The site on this CHY-type domain-containing protein posed a problem of mixed chemistry. Much of it was loop, where a binder had to cover hydrophobic side chains while finding partners for the polar groups and exposed backbone beside them. Every structure and binding outcome here was computed, and none was measured.

Target sequence: MTAWENAGHQVALRGVRMDAHTRCAHYHSLIDVIALKHHCCGIYYPCHLCHGELAGHEAMPWPADKFDEPAVLCGVCSTQLSPAQYLEADSCPNCQALFNPGCKAHRHLYFEADSGS

Starting binder, a 67-residue design with three helices: SPMAELEAFRRRMTASYERIEADARANPRGGESEDELMDRVQREFDRRNPQFSAEQDRLLRRVAAAQ

Folding the sequences together gives this model.
């Protein structure tokens, strides 16, 4: 698997066969345009499979008490959003690019549950 | 207006993706993982919407120019 770093963005970003809009080998649809910061290492990856292949350690979901910190990257314009902002948005608030609606179905892979446990 | 056209485009693309995902989940493949199902959905979305990036880019430029 070929890894690409940064892809023209000004953040720590890694992905497998990643393009300039942070699409990767696993989530390569034209509508896939985000990368997610992994709390365990502070590096953005387009998806959990990219992290699994490249990171060399287990992923940690983004902590619920840090949902106001930047942890989502818009691959179209490089603006960063907090998980709170991202989960409330259908599109990038800076450039208006549409976010893939299917990605929020997998939020448990990236973000700690916000319900009482 | 340019913003209204962009919003209509986003609604159409969201609806297209959601229909494709719903169909894929209603018609699972044996031994298919969640990641493989999502890959199948993504390939079908791109197949049905090959001009997505070009149309979005055009609309985004029109919205920006109207600012």
């Amino acid at each position: 698997m070929t890894a690409w770093e940064n892809a023209g963005h000004q953040v720590a970003l890694r992905g497998v066969r990643m393009d300039a809009h942070t699409r990767c080998a696993h989530y390569h649809s034209l509508i896939d345009v985000i990368a997610l910061k992994h709390h365990c290492c502070g590096i953005y990856y387009p998806c959990h499979l990219c992290h699994g292949e490249l990171a060399g350690h287990e992923a940690m979901p983004w902590p619920a008490d840090k949902f106001d910190e930047p942890a989502v990257l818009c691959g179209v314009c490089s603006t960063q959003l907090s998980p709170a902002q991202y989960l409330e948005a259908d599109s990038c608030p800076n450039c208006q690019a549409l976010f893939n609606p299917g990605c929020k179905a997998h939020r448990h892979l990236y973000f700690e549950a916000d319900s009482g446990s | 207006s340019p913003m209204a056209e962009l919003e209509a485009f986003r609604r159409r693309m969201t609806a297209s993706y959601e229909r494709i995902e719903a169909d894929a989940r209603a018609n699972p493949r044996g031994g298919e993982s969640e990641d493989e199902l999502m890959d199948r959905v993504q390939r079908e979305f791109d197949r049905r919407n090959p001009q997505f990036s070009a149309e979005q880019d055009r609309l985004l430029r029109r919205v920006a120019a109207a600012q």

The binder's first helix lay along target Ser91, Gln96, Leu98 and Pro101. Its second met the loop from target Tyr27 to Ile31, along with His48 and His106, and its third reached from target Leu30 to Ala97. Each mutant was built on and compared with the parent, meaning the best design up to that point.

M38S shortened binder Met38, which rested against target His106 from the second helix. The change was predicted to leave affinity about as it was. Ser38 hydrogen-bonded to the same histidine, so a polar contact may have offset the lost packing. The parent kept methionine.

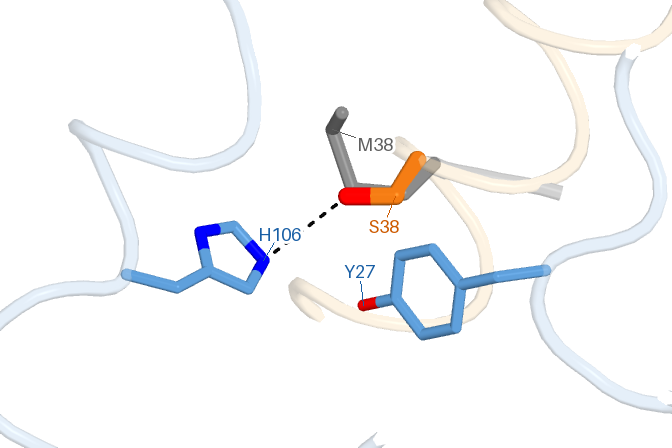
M38S beside target Tyr27 and His106, with the old side chain gray, the new one orange and target residues blue. The close-ups each come from a single predicted structure, whose polar contacts are dashed; only those that persist from model to model count as bonds in the text.

Y17N and D46E came together. On the first helix, binder Tyr17 touched target Ile31 and Pro101 and hydrogen-bonded to Asn100; on the second, Asp46 bonded to target Ser29 and the Leu30 backbone. If the binder carried both changes, its predicted affinity fell. No reliable pose emerged to show which was responsible.

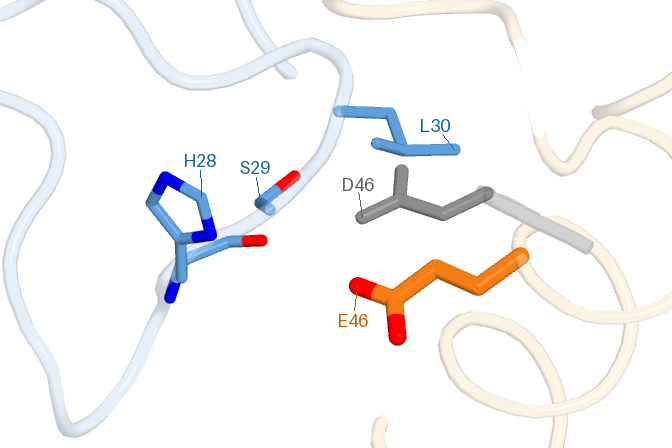
D46E with target His28, Ser29 and Leu30.

Y17R with E21G replaced the same tyrosine along with binder Glu21, which only grazed target Gly102. Assessed for binding, this mutant was predicted to hold less strongly than the parent. Its placement was uncertain, and either the lost ring or a helix-loosening glycine could have contributed.

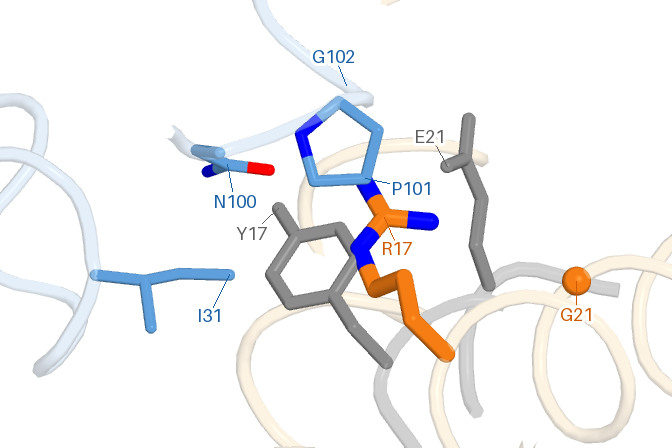
Y17R and E21G with target Ile31, Asn100, Pro101 and Gly102.

R10F changed binder Arg10, a first-helix residue that hydrogen-bonded to target Ser91 and Gln96 and lay against Leu98. Next to the parent, the mutant was modelled to bind far worse. It could not be placed with confidence, plausibly because phenylalanine offered no substitute for those hydrogen bonds.

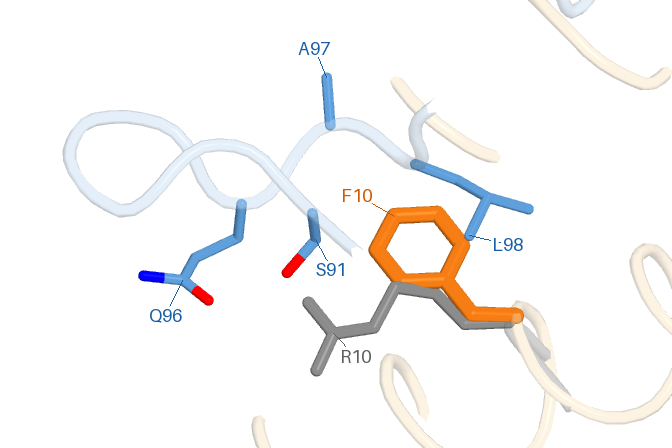
R10F laid onto the parent's pose, with target Ser91, Gln96 and Leu98.

Y17W enlarged the binder ring facing target Ile31, Asn100 and Pro101. With it, the binder was expected to bind about as tightly, and tyrosine stayed. Trp17 sat on target Pro101 and Gly102 without the bond to Asn100, while contacts elsewhere were both gained and lost. The exchanges apparently balanced.

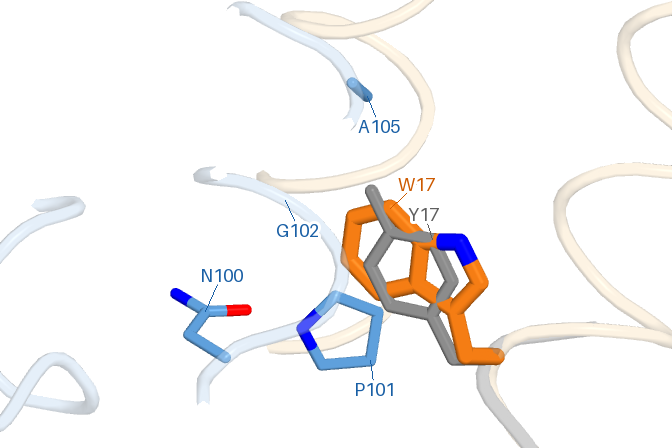
Y17W with target Asn100, Pro101 and Gly102, the parent laid onto the mutant's pose.

D46L and F52A altered binder Asp46, the partner of target Ser29 and Leu30, and third-helix Phe52, which covered target Leu30, Ile31 and Leu98. The pair weakened predicted affinity and left no dependable pose. Hydrogen-bonding ability and hydrophobic bulk were removed together, so their costs could not be separated.

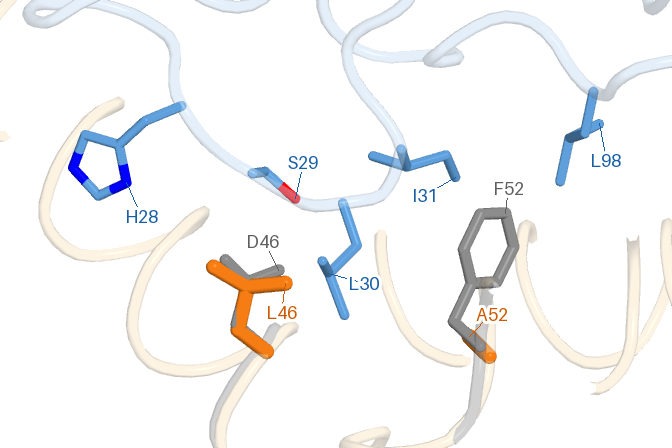
D46L and F52A laid onto the parent's pose, with target Ser29, Leu30, Ile31 and Leu98.

Q56V replaced binder Gln56, which reached from the third helix to touch target Ala97 and bond to the Leu98 backbone. When the binder carried valine, computed affinity fell sharply. The pose was unresolved, but a short, nonpolar side chain could not have made that bond, a likely reason for the loss.

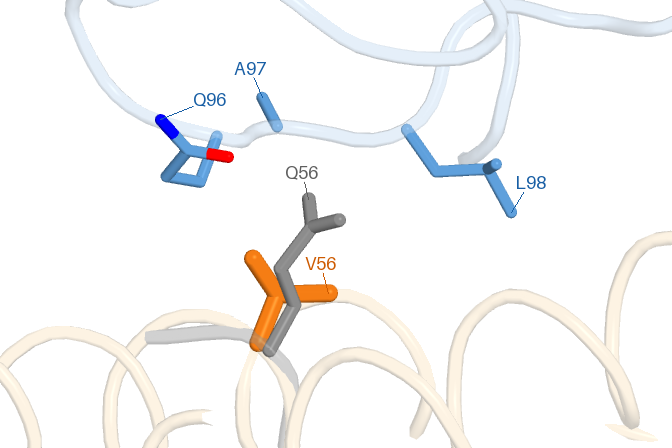
Q56V laid onto the parent's pose, with target Gln96, Ala97 and Leu98.

R10L with D46S changed two polar binder residues, Arg10 at target Ser91 and Gln96, and Asp46 at target Ser29 and Leu30. The mutant was predicted to bind far less strongly than the parent and had no settled pose. This echoed R10F, although the serine may have added to the cost.

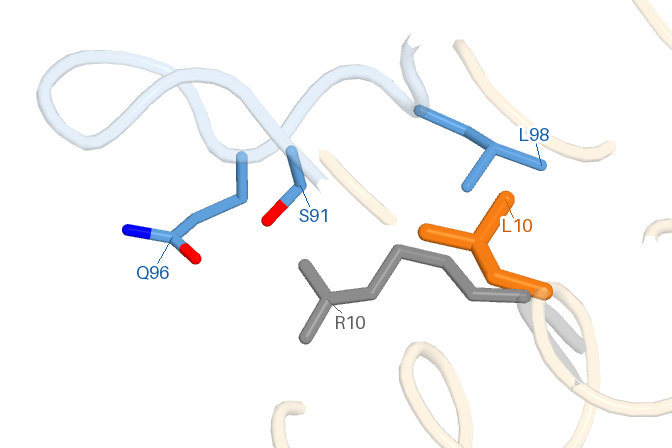
R10L laid onto the parent's pose, with target Ser91, Gln96 and Leu98.

L60H exchanged binder Leu60, which leaned on target Gln96 and Ala97 from the third helix. Next to the parent, the mutant bound worse in the prediction. No trustworthy pose was available, though a flat, polar ring may have fitted less well than leucine.

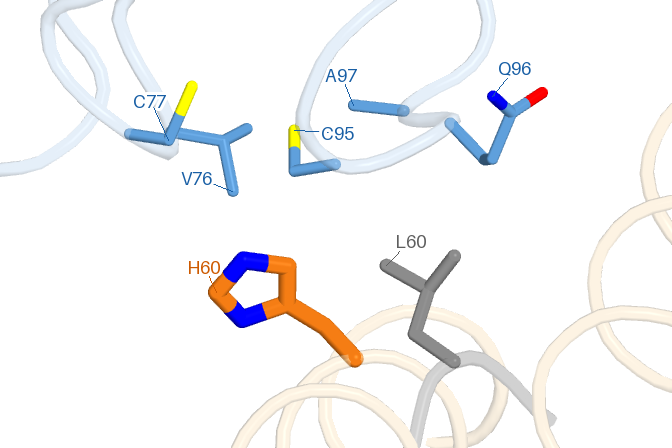
L60H with target Cys95, Gln96 and Ala97.

F52W enlarged binder Phe52 where it met target Leu30, Ile31 and Leu98. With tryptophan, the binder was expected to bind less tightly. Its contacts could not be established, but the larger ring may have been the wrong shape for this hydrophobic patch.

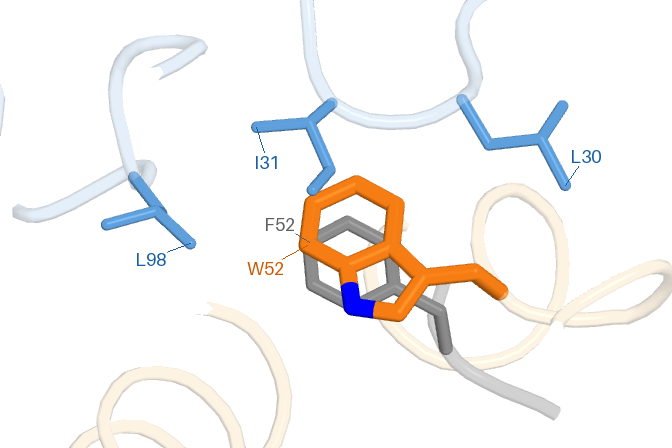
F52W with target Leu30, Ile31 and Leu98.

L6Y and Q56F put aromatic rings in place of binder Leu6, which touched target Gln96 from the first helix, and Gln56, the partner of the target's Leu98 backbone. Together they greatly weakened predicted affinity, leaving the pose in doubt. Loss of the backbone bond would agree with Q56V, while the effect of L6Y remained unknown.

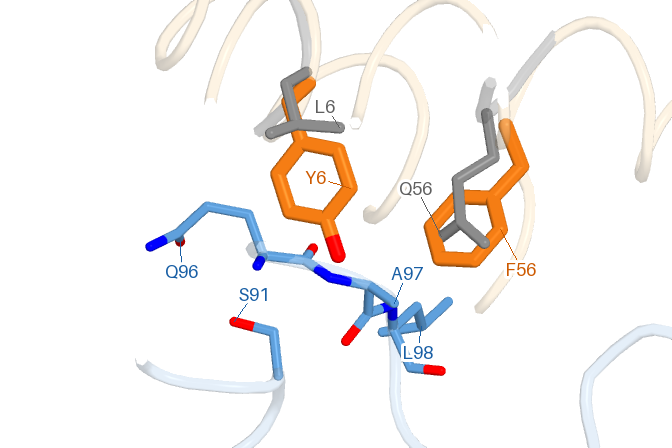
L6Y and Q56F laid onto the parent's pose, with target Ser91, Gln96, Ala97 and Leu98.

R43S trimmed binder Arg43, a second-helix residue that just brushed target His28. If the binder carried serine, its predicted affinity held roughly steady. Ser43 made no consistent target contact, suggesting a peripheral position. The starting design remained the parent.

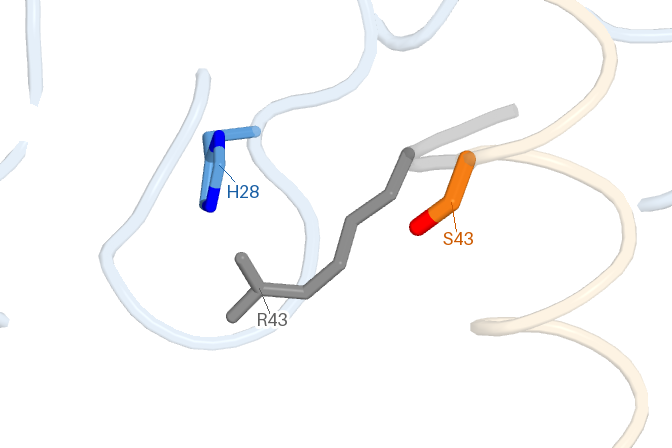
R43S with target His28.

Q42N and F45W lay a turn apart on the second helix. Binder Gln42 touched target Tyr27 and Ser29 and bonded to the His28 backbone, while binder Phe45 rested on target Ile31. This mutant was computed to bind far more strongly and became the parent.

Asn42 stayed against target Ser29 and bonded to Asn100, and Trp45 covered both target Leu30 and Ile31. Elsewhere, binder Met38 gained contact with target Gly102, and binder Thr14 lost target Pro101. The redirected bond, the broader ring or both could have supplied the gain.

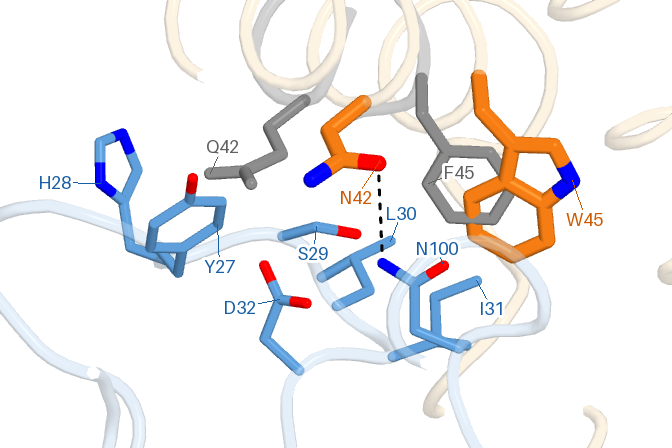
Q42N and F45W with target Ser29, Leu30, Ile31 and Asn100.

R10K changed binder Arg10, which in this parent lay against target Ser91 and Leu98 and bonded to Gln96. Next to the parent, the mutant was predicted to bind better, and it was carried forward. Lys10 kept the packing and bonded to both Ser91 and Gln96. Binder Met13, Asp35 and Asn42 also gained contacts with target Leu98, Leu49 and Asp32, respectively. Unlike phenylalanine or leucine, lysine preserved a charged hydrogen-bond donor, and its smaller tip perhaps fitted better than arginine's.

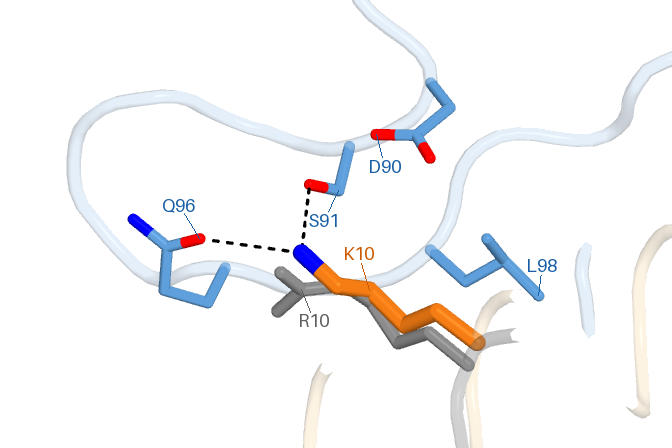
R10K with target Asp90, Ser91, Gln96 and Leu98.

N49S altered binder Asn49, which sat in the loop between the second and third helices and scarcely reached target Leu30. With serine, the binder was expected to bind far less tightly, and no convincing pose was found. The contacts did not explain this; asparagine may have helped shape the binder's own loop.

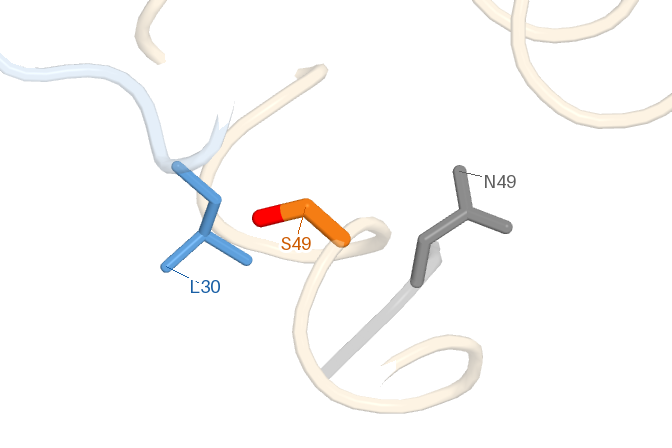
N49S laid onto the parent's pose, with target Leu30.

W45D with Q56Y replaced binder Trp45, over target Leu30 and Ile31, and binder Gln56, at the target's Leu98 backbone. The changes severely weakened predicted affinity and gave no reliable pose. A carboxylate facing hydrophobic side chains and a missing backbone bond were both plausible causes.

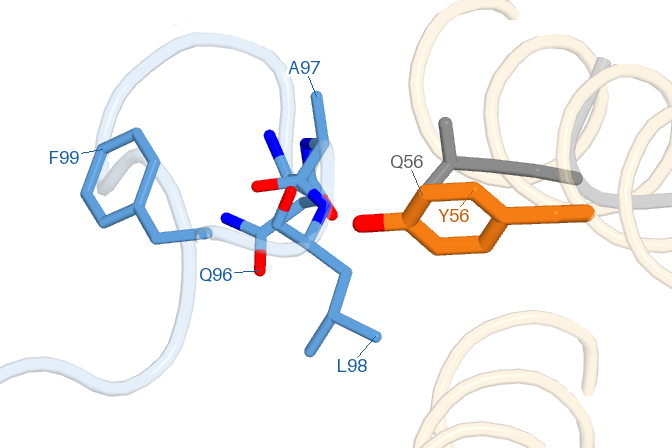
Q56Y laid onto the parent's pose, with target Gln96, Ala97, Leu98 and Phe99.

W45L changed only the binder tryptophan spanning target Leu30 and Ile31. When the binder carried leucine, modelled affinity fell steeply. Leu45 reached Ile31 alone, and binder Tyr17 lost its contacts with target Ile31 and Asn100. Hydrophobicity was apparently insufficient without the breadth of the ring.

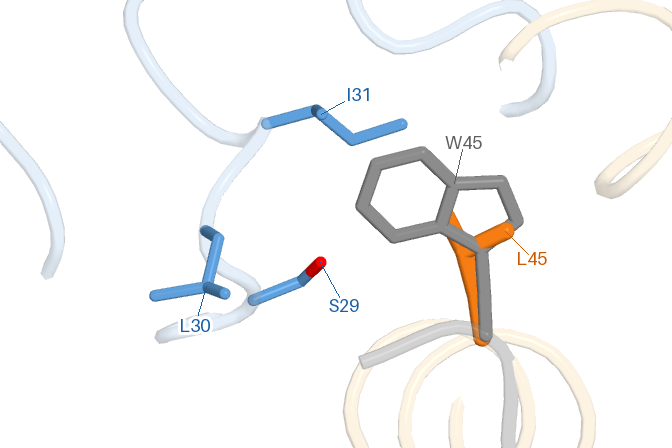
W45L with target Ser29, Leu30 and Ile31.

D39Q lengthened and neutralized binder Asp39, on the second helix, which in this parent only skimmed target His26 and His28. The mutant was predicted to bind far more strongly and took over as parent. Gln39 bonded to the backbone of target His26 and lay against Tyr27, although binder Gln56 lost its packing with target Ala97. The extra reach and an amide donor probably let it engage the loop.

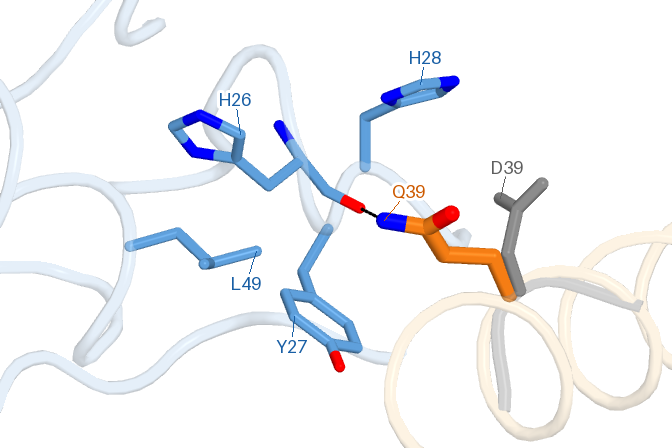
D39Q with target His26, Tyr27, His28 and Leu49.

F52P put proline in place of the binder ring covering target Leu30, Ile31 and Leu98. Next to the parent, the mutant was computed to bind far worse. Pro52 retained only Leu30, while binder Tyr17 lost target Ile31 and binder Trp45 lost target Leu30. Reduced bulk, perhaps with a distorted helix, seemed to loosen the surrounding cluster.

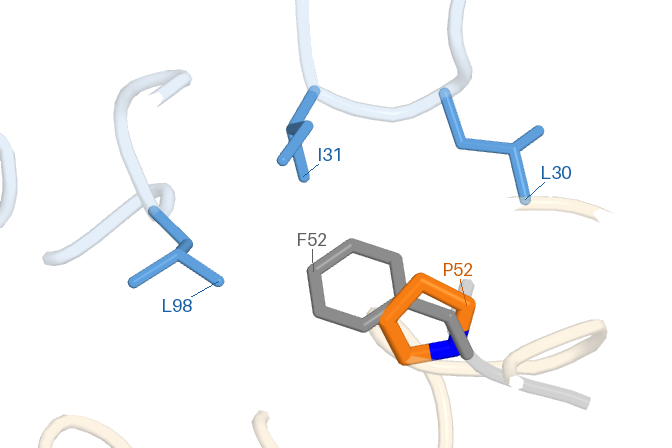
F52P with target Leu30, Ile31 and Leu98.

The best design carried R10K, D39Q, Q42N and F45W. It had a confidently modelled interface and was predicted to bind far better than the start.

Final sequence: SPMAELEAFKRRMTASYERIEADARANPRGGESEDELMQRVNREWDRRNPQFSAEQDRLLRRVAAAQ

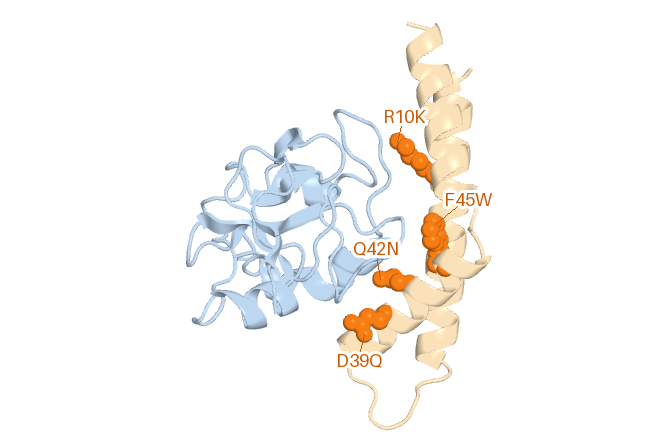
The whole final complex, with the target pale blue, the binder pale orange and the side chains that differ from the start as orange spheres.

The predictions favored aromatic side chains gathered around target Leu30 and Ile31: tryptophan at binder position 45, phenylalanine at 52, and tyrosine at 17, where tryptophan was also tolerated. Size had to suit each position, since the large ring preferred at 45 was disfavored at 52.

Around that cluster, they favored polar side chains able to reach the target's loops. These were binder Lys10 for target Ser91 and Gln96, binder Gln39 for the target's His26 backbone, and binder Gln56 for the target's Leu98 backbone. Binder Asn42 bonded to target Asp32 and Asn100, and binder Asp46 to target Ser29 and the Leu30 backbone, though neither position was changed alone.

The predictions also favored keeping binder Asn49 and Leu60, while positions 38 and 43 accepted serine. They weighed against nonpolar replacements at 10 or 56, a smaller side chain at 45 or 52, and treating a loop residue as free to change merely because it made little contact with the target.